# Side-chain changes in a minibinder against a Rieske domain-containing protein

The target was a Rieske domain-containing protein from Nitrososphaerota.

Target sequence: MKTSLKENDVKEGKLVKVGIDKKSIVLTRVTGKLYAMDSVCSHKGGPLEQGKLEGYNLICPWHGGHFDIRNAKASPSTHWVTDLHSYPVSVDSADGKISVDTG

Starting binder sequence: SRYVREQRNFFRRGLEMLVETAENAEQAREWIAQSEEAFREELREDVAPKDPAASEELLDILAELVERYRREADRLDQ

Predicted structure:
Amino acid sequence: MKTSLKENDVKEGKLVKVGIDKKSIVLTRVTGKLYAMDSVCSHKGGPLEQGKLEGYNLICPWHGGHFDIRNAKASPSTHWVTDLHSYPVSVDSADGKISVDTG
Amino acid sequence: SRYVREQRNFFRRGLEMLVETAENAEQAREWIAQSEEAFREELREDVAPKDPAASEELLDILAELVERYRREADRLDQ
Repeated sequence: MKTSLKENDVKEGKLVKVGIDKKSIVLTRVTGKLYAMDSVCSHKGGPLEQGKLEGYNLICPWHGGHFDIRNAKASPSTHWVTDLHSYPVSVDSADGKISVDTG
Repeated sequence: SRYVREQRNFFRRGLEMLVETAENAEQAREWIAQSEEAFREELREDVAPKDPAASEELLDILAELVERYRREADRLDQ
């Protein structure tokens, strides 16, 4: 599913929320590589795009749930959250726009 | 109490994250307001029925933290 964002619209360490296929998804770049996962926290629906990214660790701003941005797995240390879904990211060679594979 | 201290820390860390992540003061203020509304609803729905004293204490703490982080957000305009 193609977004309206170009590759350079997602800066290193910045969290950008997009809607794709009725899913709310957060995009980011870590060490040059793009990652995508669900943006709605599994605990109380907190907005992950408003949180903090420390390395690969995405931290929800409401109750501090930790997720690995690479695979959307919840950290065992924050047991009140459960795994979310991650999605493959590519850049369309025709127009430079980011595409997210929601299946 | 331990519960109150833990919840205070969640409120504080969350509000700090919002200010750090927002692109500008207006966005930070919007996100703080959204978070405050969600936390107040949580206290009313989930805490007050079981422990009204803790809920009242946490409401006071939340109001103080929200005011503190609104001031931090305003500094993004500078």

All structures and outcomes here were computed by structure prediction, and none was measured in an assay.

## Trial 1: M17I and Q34V

M17I and Q34V together caused a large decrease in predicted affinity relative to the starting design, which remained the baseline. Binder Met17, in helix 1, had lain against target Gly51, Lys52, Ile59 and Pro61, while binder Gln34, in helix 2, had hydrogen-bonded to target Gln50. Valine cannot form that bond, but the variant could not be placed reliably on the target, and this trial did not separate the two changes.

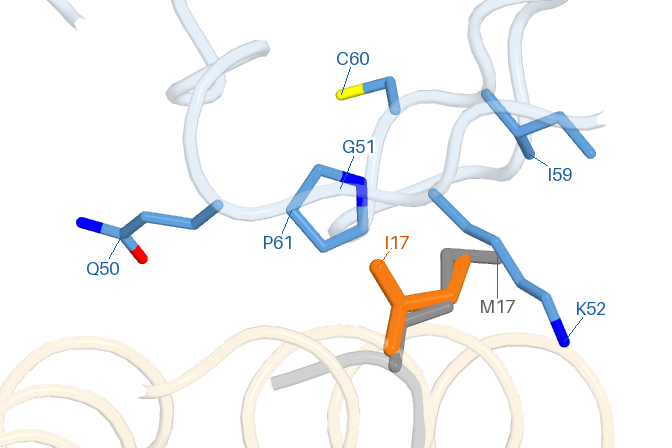
M17I near target Gly51, Lys52, Ile59 and Pro61, with the variant laid onto the earlier pose, the old side chain gray, the new one orange and target residues blue. In every panel, a dashed line is a polar contact in that particular model; the description keeps to bonds found in a majority of the models.

## Trial 2: A38H

Predicted affinity increased with A38H, and this variant became the baseline. In helix 2 of the binder, His38 rested against target Trp62 as alanine had, and neighboring binder Phe39 gained contact with target His63. An imidazole ring offers more surface than a methyl group, which probably improved the fit against this aromatic loop.

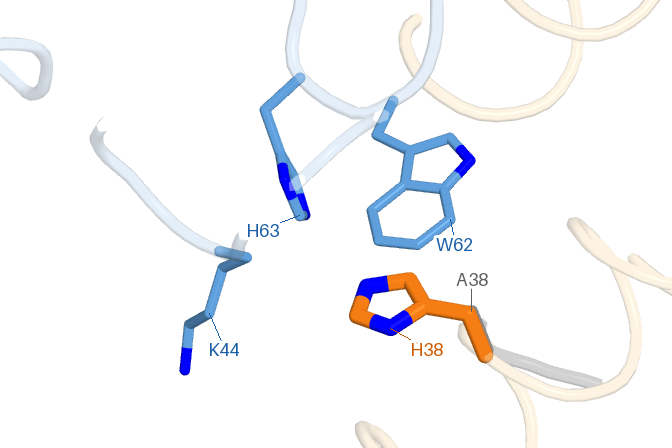
A38H with target Lys44, Trp62 and His63.

## Trial 3: L18K

L18K sharply decreased predicted affinity and was dropped. Binder Leu18, in helix 1, had packed against target Gln50 and Pro61. Lysine kept those contacts and added a hydrogen bond to Gln50, while binder Phe39 lost touch with target His63. The new bond may not have repaid the cost of bringing a charge into a position suited to hydrophobic packing.

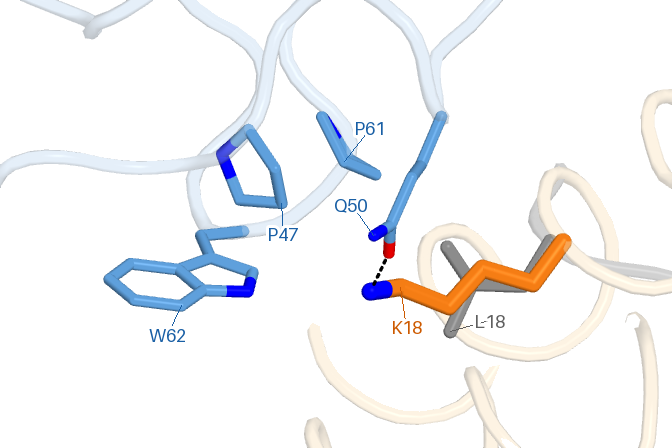
L18K with target Pro47, Gln50, Pro61 and Trp62.

## Trial 4: L18H

With L18H, predicted affinity decreased, so leucine stayed. Binder His18 still touched target Gln50 and Pro61 and hydrogen-bonded to the Gln50 backbone, and binder Ser35 gained a hydrogen bond to target Trp62. However, binder Thr21 and Phe39 no longer packed against target Gln50 and His63, respectively. Both polar replacements at position 18 added bonds yet fared worse, suggesting that nonpolar fit mattered more.

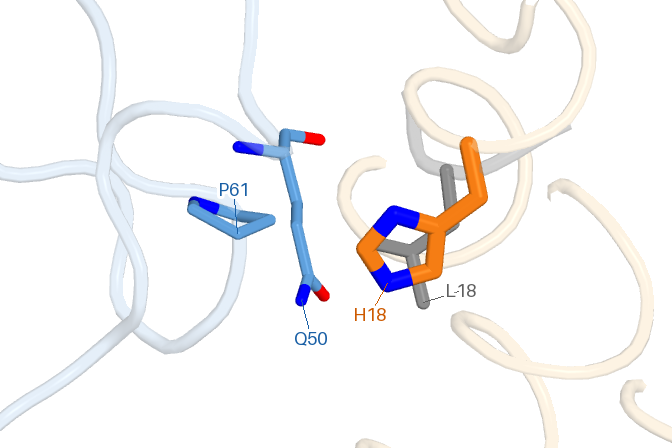
L18H with target Gln50 and Pro61.

## Trial 5: F39Y

F39Y decreased predicted affinity and was not retained. Binder Phe39 had contacted target Trp62 and His63. Tyrosine stayed against Trp62 and hydrogen-bonded to the backbone of target Pro61 and Trp62, but left His63. Accommodating the hydroxyl may have shifted the ring from a better packing position.

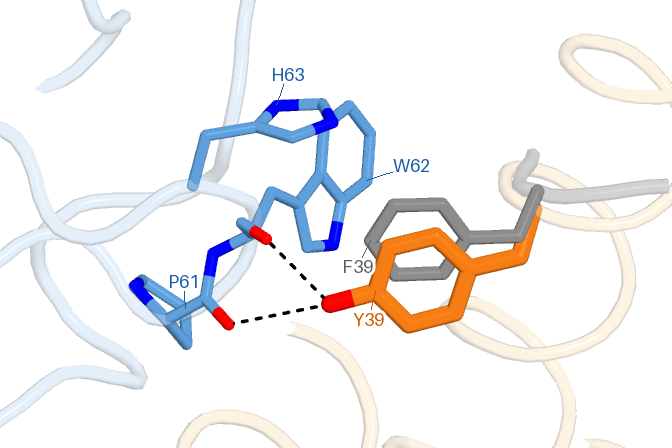
F39Y with target Pro61, Trp62 and His63.

## Trial 6: R13D, M17I, E42T and D46Q

Combining R13D, M17I, E42T and D46Q left predicted affinity about the same, and the baseline was kept. Binder position 13 had no stable target contact with either side chain, and Ile17 reached the same target residues as methionine. In helix 2, Thr42 lost the hydrogen bond from Glu42 to target His63, Gln46 replaced a salt bridge to target Lys44 with a hydrogen bond, and Gln34 gained packing against target Trp62.

The tolerance of Ile17 here pointed toward Q34V as the problem in trial 1, although the backgrounds differed.

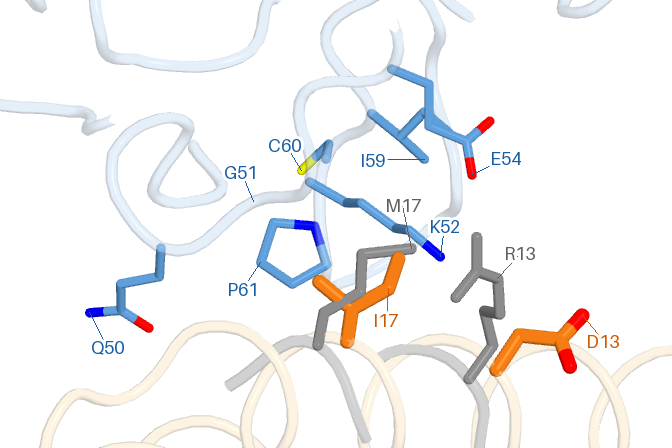
M17I and R13D with nearby target residues, including Lys52, Glu54, Ile59 and Pro61.

## Trial 7: E20L, S35K, F39V and E42D

A large decrease in predicted affinity followed E20L, S35K, F39V and E42D, and all were discarded. In the baseline, binder Glu20 formed a salt bridge with target Lys52, Ser35 grazed target Trp62, Phe39 lay against target Trp62 and His63, and Glu42 hydrogen-bonded to His63. The changes removed a paired charge, put a lysine near an aromatic ring and shortened two contacting side chains. No dependable complex was predicted, and no single change could be blamed.

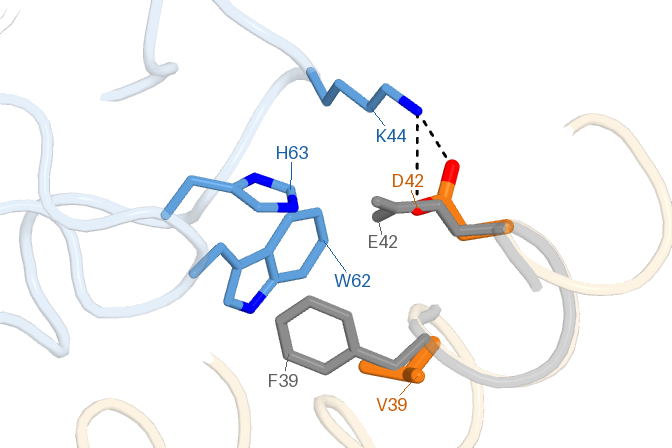
E42D and F39V with target Lys44, Trp62 and His63.

## Trial 8: T21R

Predicted affinity decreased with T21R, which was set aside. Binder Thr21, in helix 1, had packed against target Gln50 and hydrogen-bonded to the backbone of target Gly51. Arginine gave up both interactions and reached the backbone of target Gly13 instead. Its long side chain was probably a poor substitute for a short one carrying a well-placed hydroxyl.

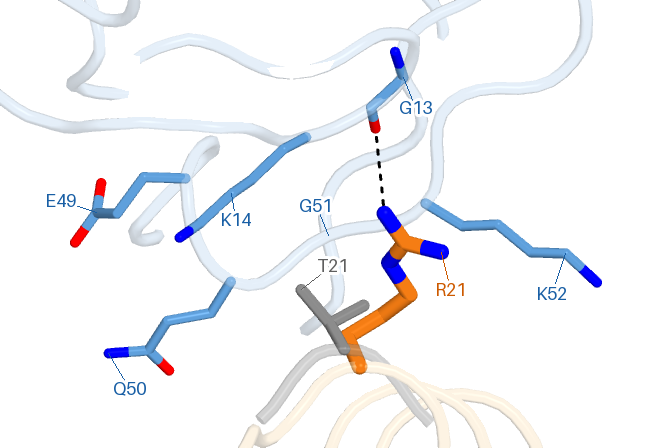
T21R with target Gly13, Lys14, Gln50, Gly51 and Lys52.

## Trial 9: W31L

W31L produced a large decrease in predicted affinity, so tryptophan was kept. Binder Trp31, in helix 2, had rested against target Gln50, whereas the leucine variant had no reliable binding position. The broad indole may have been needed to cover Gln50, to support the binder's own helices, or both.

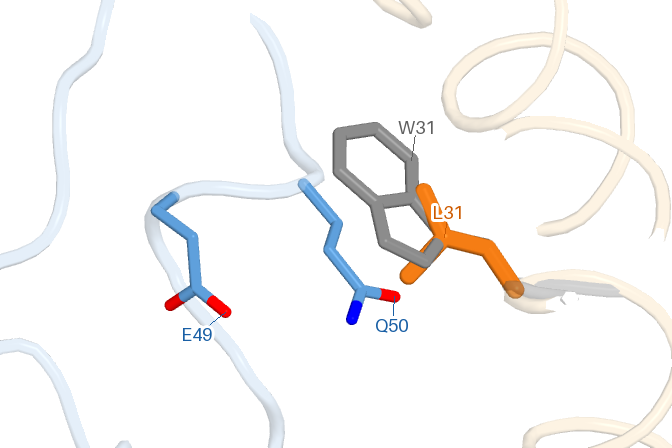
W31L near target Glu49 and Gln50, with the variant laid onto the earlier pose.

## Trial 10: F39L

F39L decreased predicted affinity steeply and was not carried forward. Where binder Phe39 had packed against target Trp62 and His63, leucine only brushed His63. Hydrophobicity alone seemed insufficient without the reach and flat face of the phenyl ring.

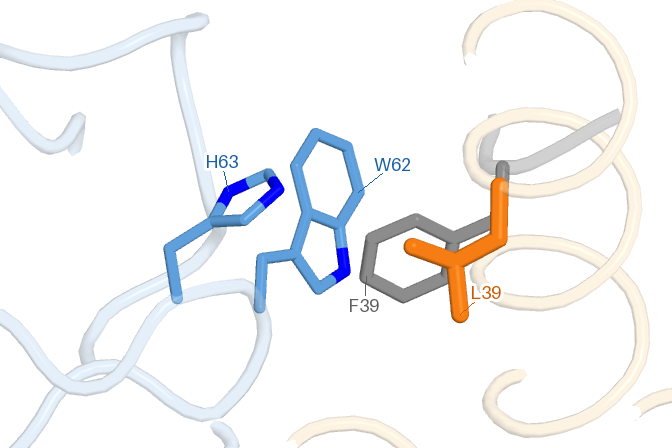
F39L with target Trp62 and His63.

## Trial 11: T21I

Predicted affinity decreased greatly with T21I, and the baseline stood. Binder Ile21 touched target Lys52 but lost threonine's packing against target Gln50 and its hydrogen bond to the Gly51 backbone. Binder Phe39 also left target His63. Isoleucine is β-branched like threonine but has no hydroxyl, so this result, like T21R, suggested that the backbone bond was important.

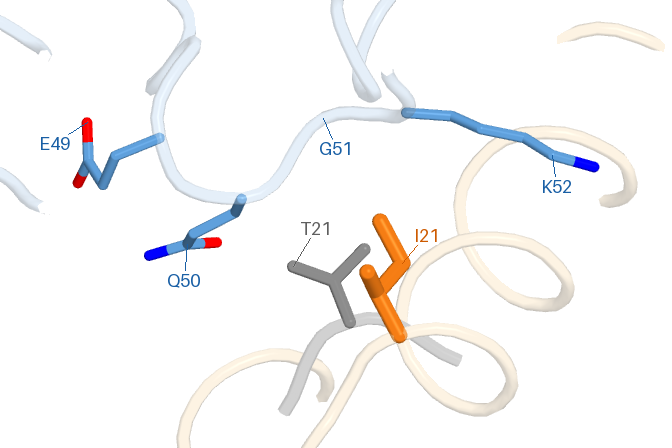
T21I with target Glu49, Gln50, Gly51 and Lys52.

## Trial 12: F39T

The F39T variant showed decreased predicted affinity and was dropped. Binder Thr39 made no lasting target contact, probably being too short to reach target Trp62 and His63 as phenylalanine had. The contacts did not explain why it cost less than leucine.

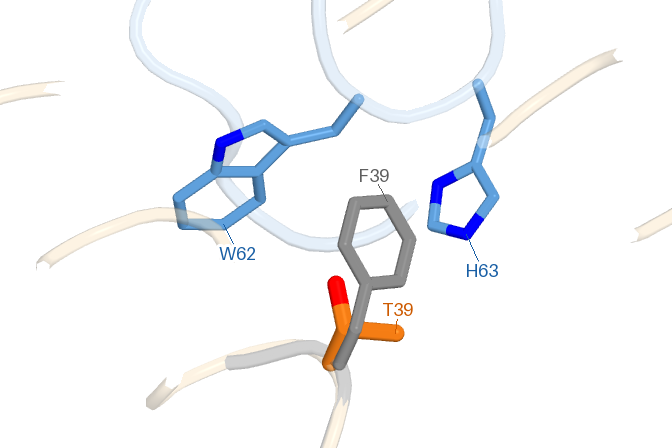
F39T with target Trp62 and His63.

## Trial 13: E23D and S35A

E23D with S35A made little difference to predicted affinity, and neither was adopted at this point. In a binder loop, Asp23 formed a salt bridge with target Lys14, where glutamate had lacked a stable partner. Binder Ala35 only grazed target Trp62, as serine had, and binder Gln34 gained packing against that ring. Exposed salt bridges compete with water, which may explain the absence of a net benefit.

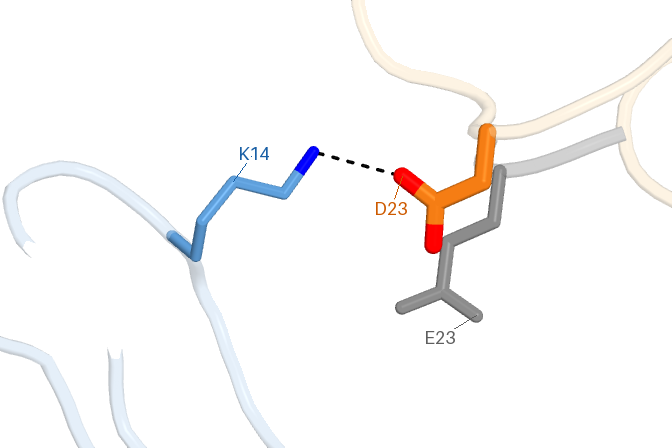
E23D with target Lys14.

## Trial 14: R13Y

R13Y decreased predicted affinity, so arginine remained. Binder Arg13, in helix 1, had made no persistent target contact, and tyrosine only skimmed target Ile59. These contacts offered no clear reason for the decrease.

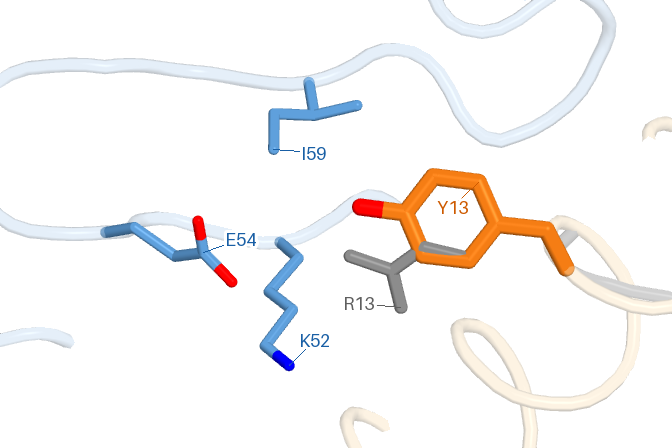
R13Y with target Lys52, Glu54 and Ile59.

## Trial 15: F10M and S35A

Together, F10M and S35A increased predicted affinity and gave a new baseline. Binder Phe10, in helix 1, had touched target His63 and Trp80, and methionine kept only His63. Binder Ala35 remained in marginal contact with target Trp62. Elsewhere in the binder, Gln34 gained packing against Trp62, His38 took over from Phe39 against His63, and Glu42 formed a salt bridge with target Lys44.

Helix 2 may therefore have settled more favorably against the target. S35A had brought no gain alongside E23D, but neither change in this trial was tested alone.

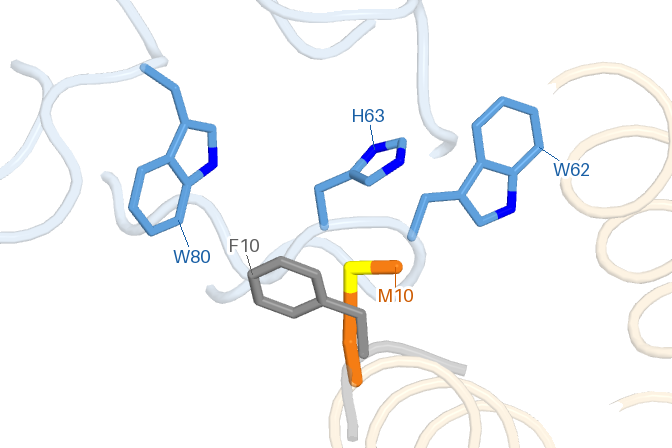
F10M with target Trp62, His63 and Trp80.

## Trial 16: V19I

Predicted affinity was essentially unchanged by V19I, which was not kept. Neither valine nor isoleucine at this helix 1 position of the binder engaged the target consistently, in keeping with the lack of effect.

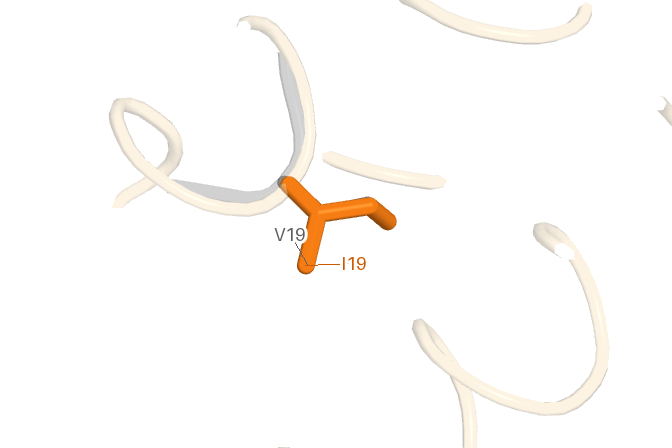
V19I, with no target residue close enough to be drawn.

## Trial 17: M10T, E23D, E37K and D46E

The combination of M10T, E23D, E37K and D46E increased predicted affinity, and all four changes entered the baseline. Binder Thr10 preserved the contact with target His63, and Asp23 again formed a salt bridge with target Lys14. In the binder's helix 2, the longer Glu46 maintained the salt bridge to target Lys44, while position 37 had no stable target contact before or after. Better charge pairing was a plausible explanation, but E23D had brought no gain in trial 13, and the source of the increase remained unresolved.

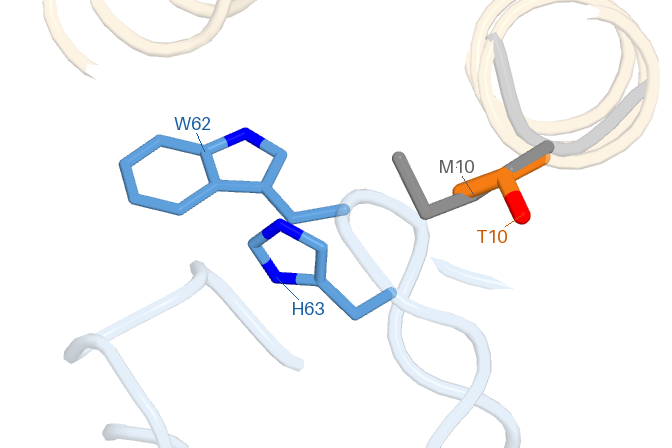
M10T with target Trp62 and His63.

## Trial 18: T10L and H38Y

Predicted affinity decreased when T10L was paired with H38Y, and both were discarded. Binder Leu10 still touched target His63, and binder Tyr38 lay against target Lys44, Trp62 and His63, just as histidine had. Either larger side chain may have fitted less well, but the unchanged contacts did not reveal the cause.

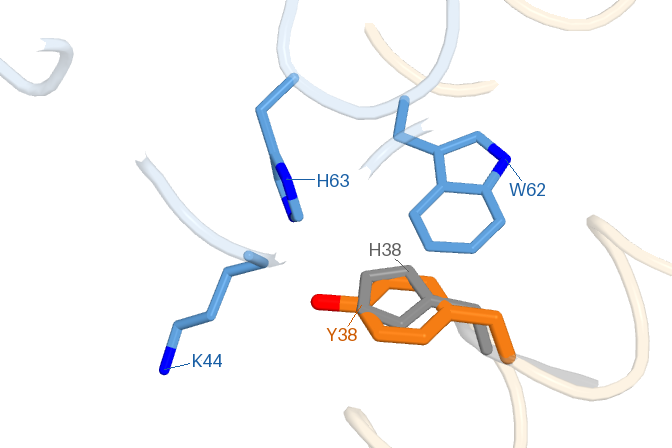
H38Y with target Lys44, Trp62 and His63.

## Trial 19: F39M

F39M decreased predicted affinity, leaving the baseline in place. Binder Phe39 had packed against target Trp62, whereas methionine made only glancing contact with target Pro61 and Trp62. A flexible chain apparently could not reproduce the packing of the rigid ring.

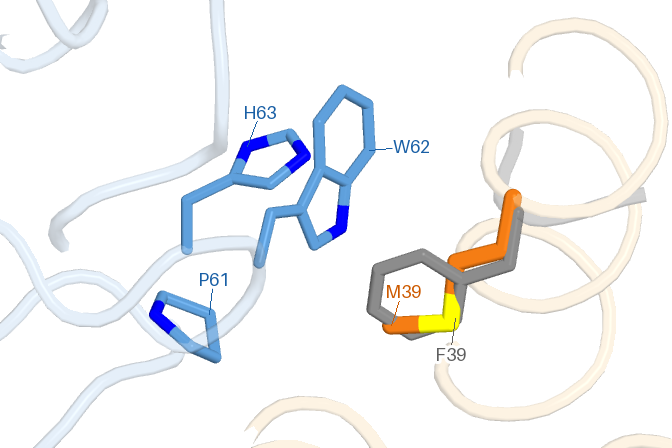
F39M with target Pro61, Trp62 and His63.

## Final design

The best design was the baseline from trial 17, which differed from the start by F10T, E23D, S35A, E37K, A38H and D46E. Its predicted affinity showed a large increase over the starting design, and its interface was modelled with confidence.

Final binder sequence: SRYVREQRNTFRRGLEMLVETADNAEQAREWIAQAEKHFREELREEVAPKDPAASEELLDILAELVERYRREADRLDQ

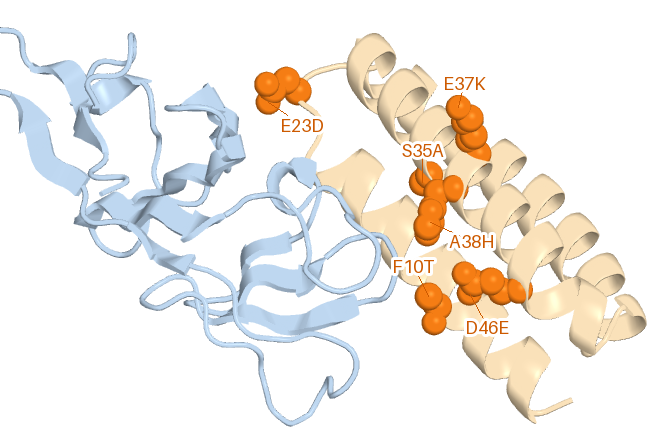
The final complex, with the target pale blue, the binder pale orange and the side chains that differ from the start shown as orange spheres.

## What the predictions favored for this target

At target Trp62 and His63, the predictions favored compact rings: histidine at binder position 38, the only single change that increased predicted affinity, and phenylalanine at 39, which outperformed tyrosine, leucine, threonine and methionine. Binder position 10 reached His63 without needing an aromatic side chain.

Around target Gln50, Gly51 and Pro61, they favored nonpolar leucine at binder position 18, threonine at 21 for its backbone hydrogen bond, and the large ring of Trp31. Binder Gln34 bonded to Gln50 and appeared worth keeping, although it was never changed alone. Position 17 held a hydrophobic side chain against target Ile59 and Pro61.

Acidic binder residues paired with the target's lysines: Asp23 with Lys14, Glu20 with Lys52, and Glu42 and Glu46 with Lys44. Their individual value was not established, and weakening the contacts at 42 and 46 was tolerated in one combination.

The predictions argued against polar replacements for binder Leu18, losing the Thr21 hydroxyl, shrinking Trp31, replacing Phe39 and placing tyrosine at position 13. Above all, they disfavored trading a well-fitted side chain for an extra hydrogen bond.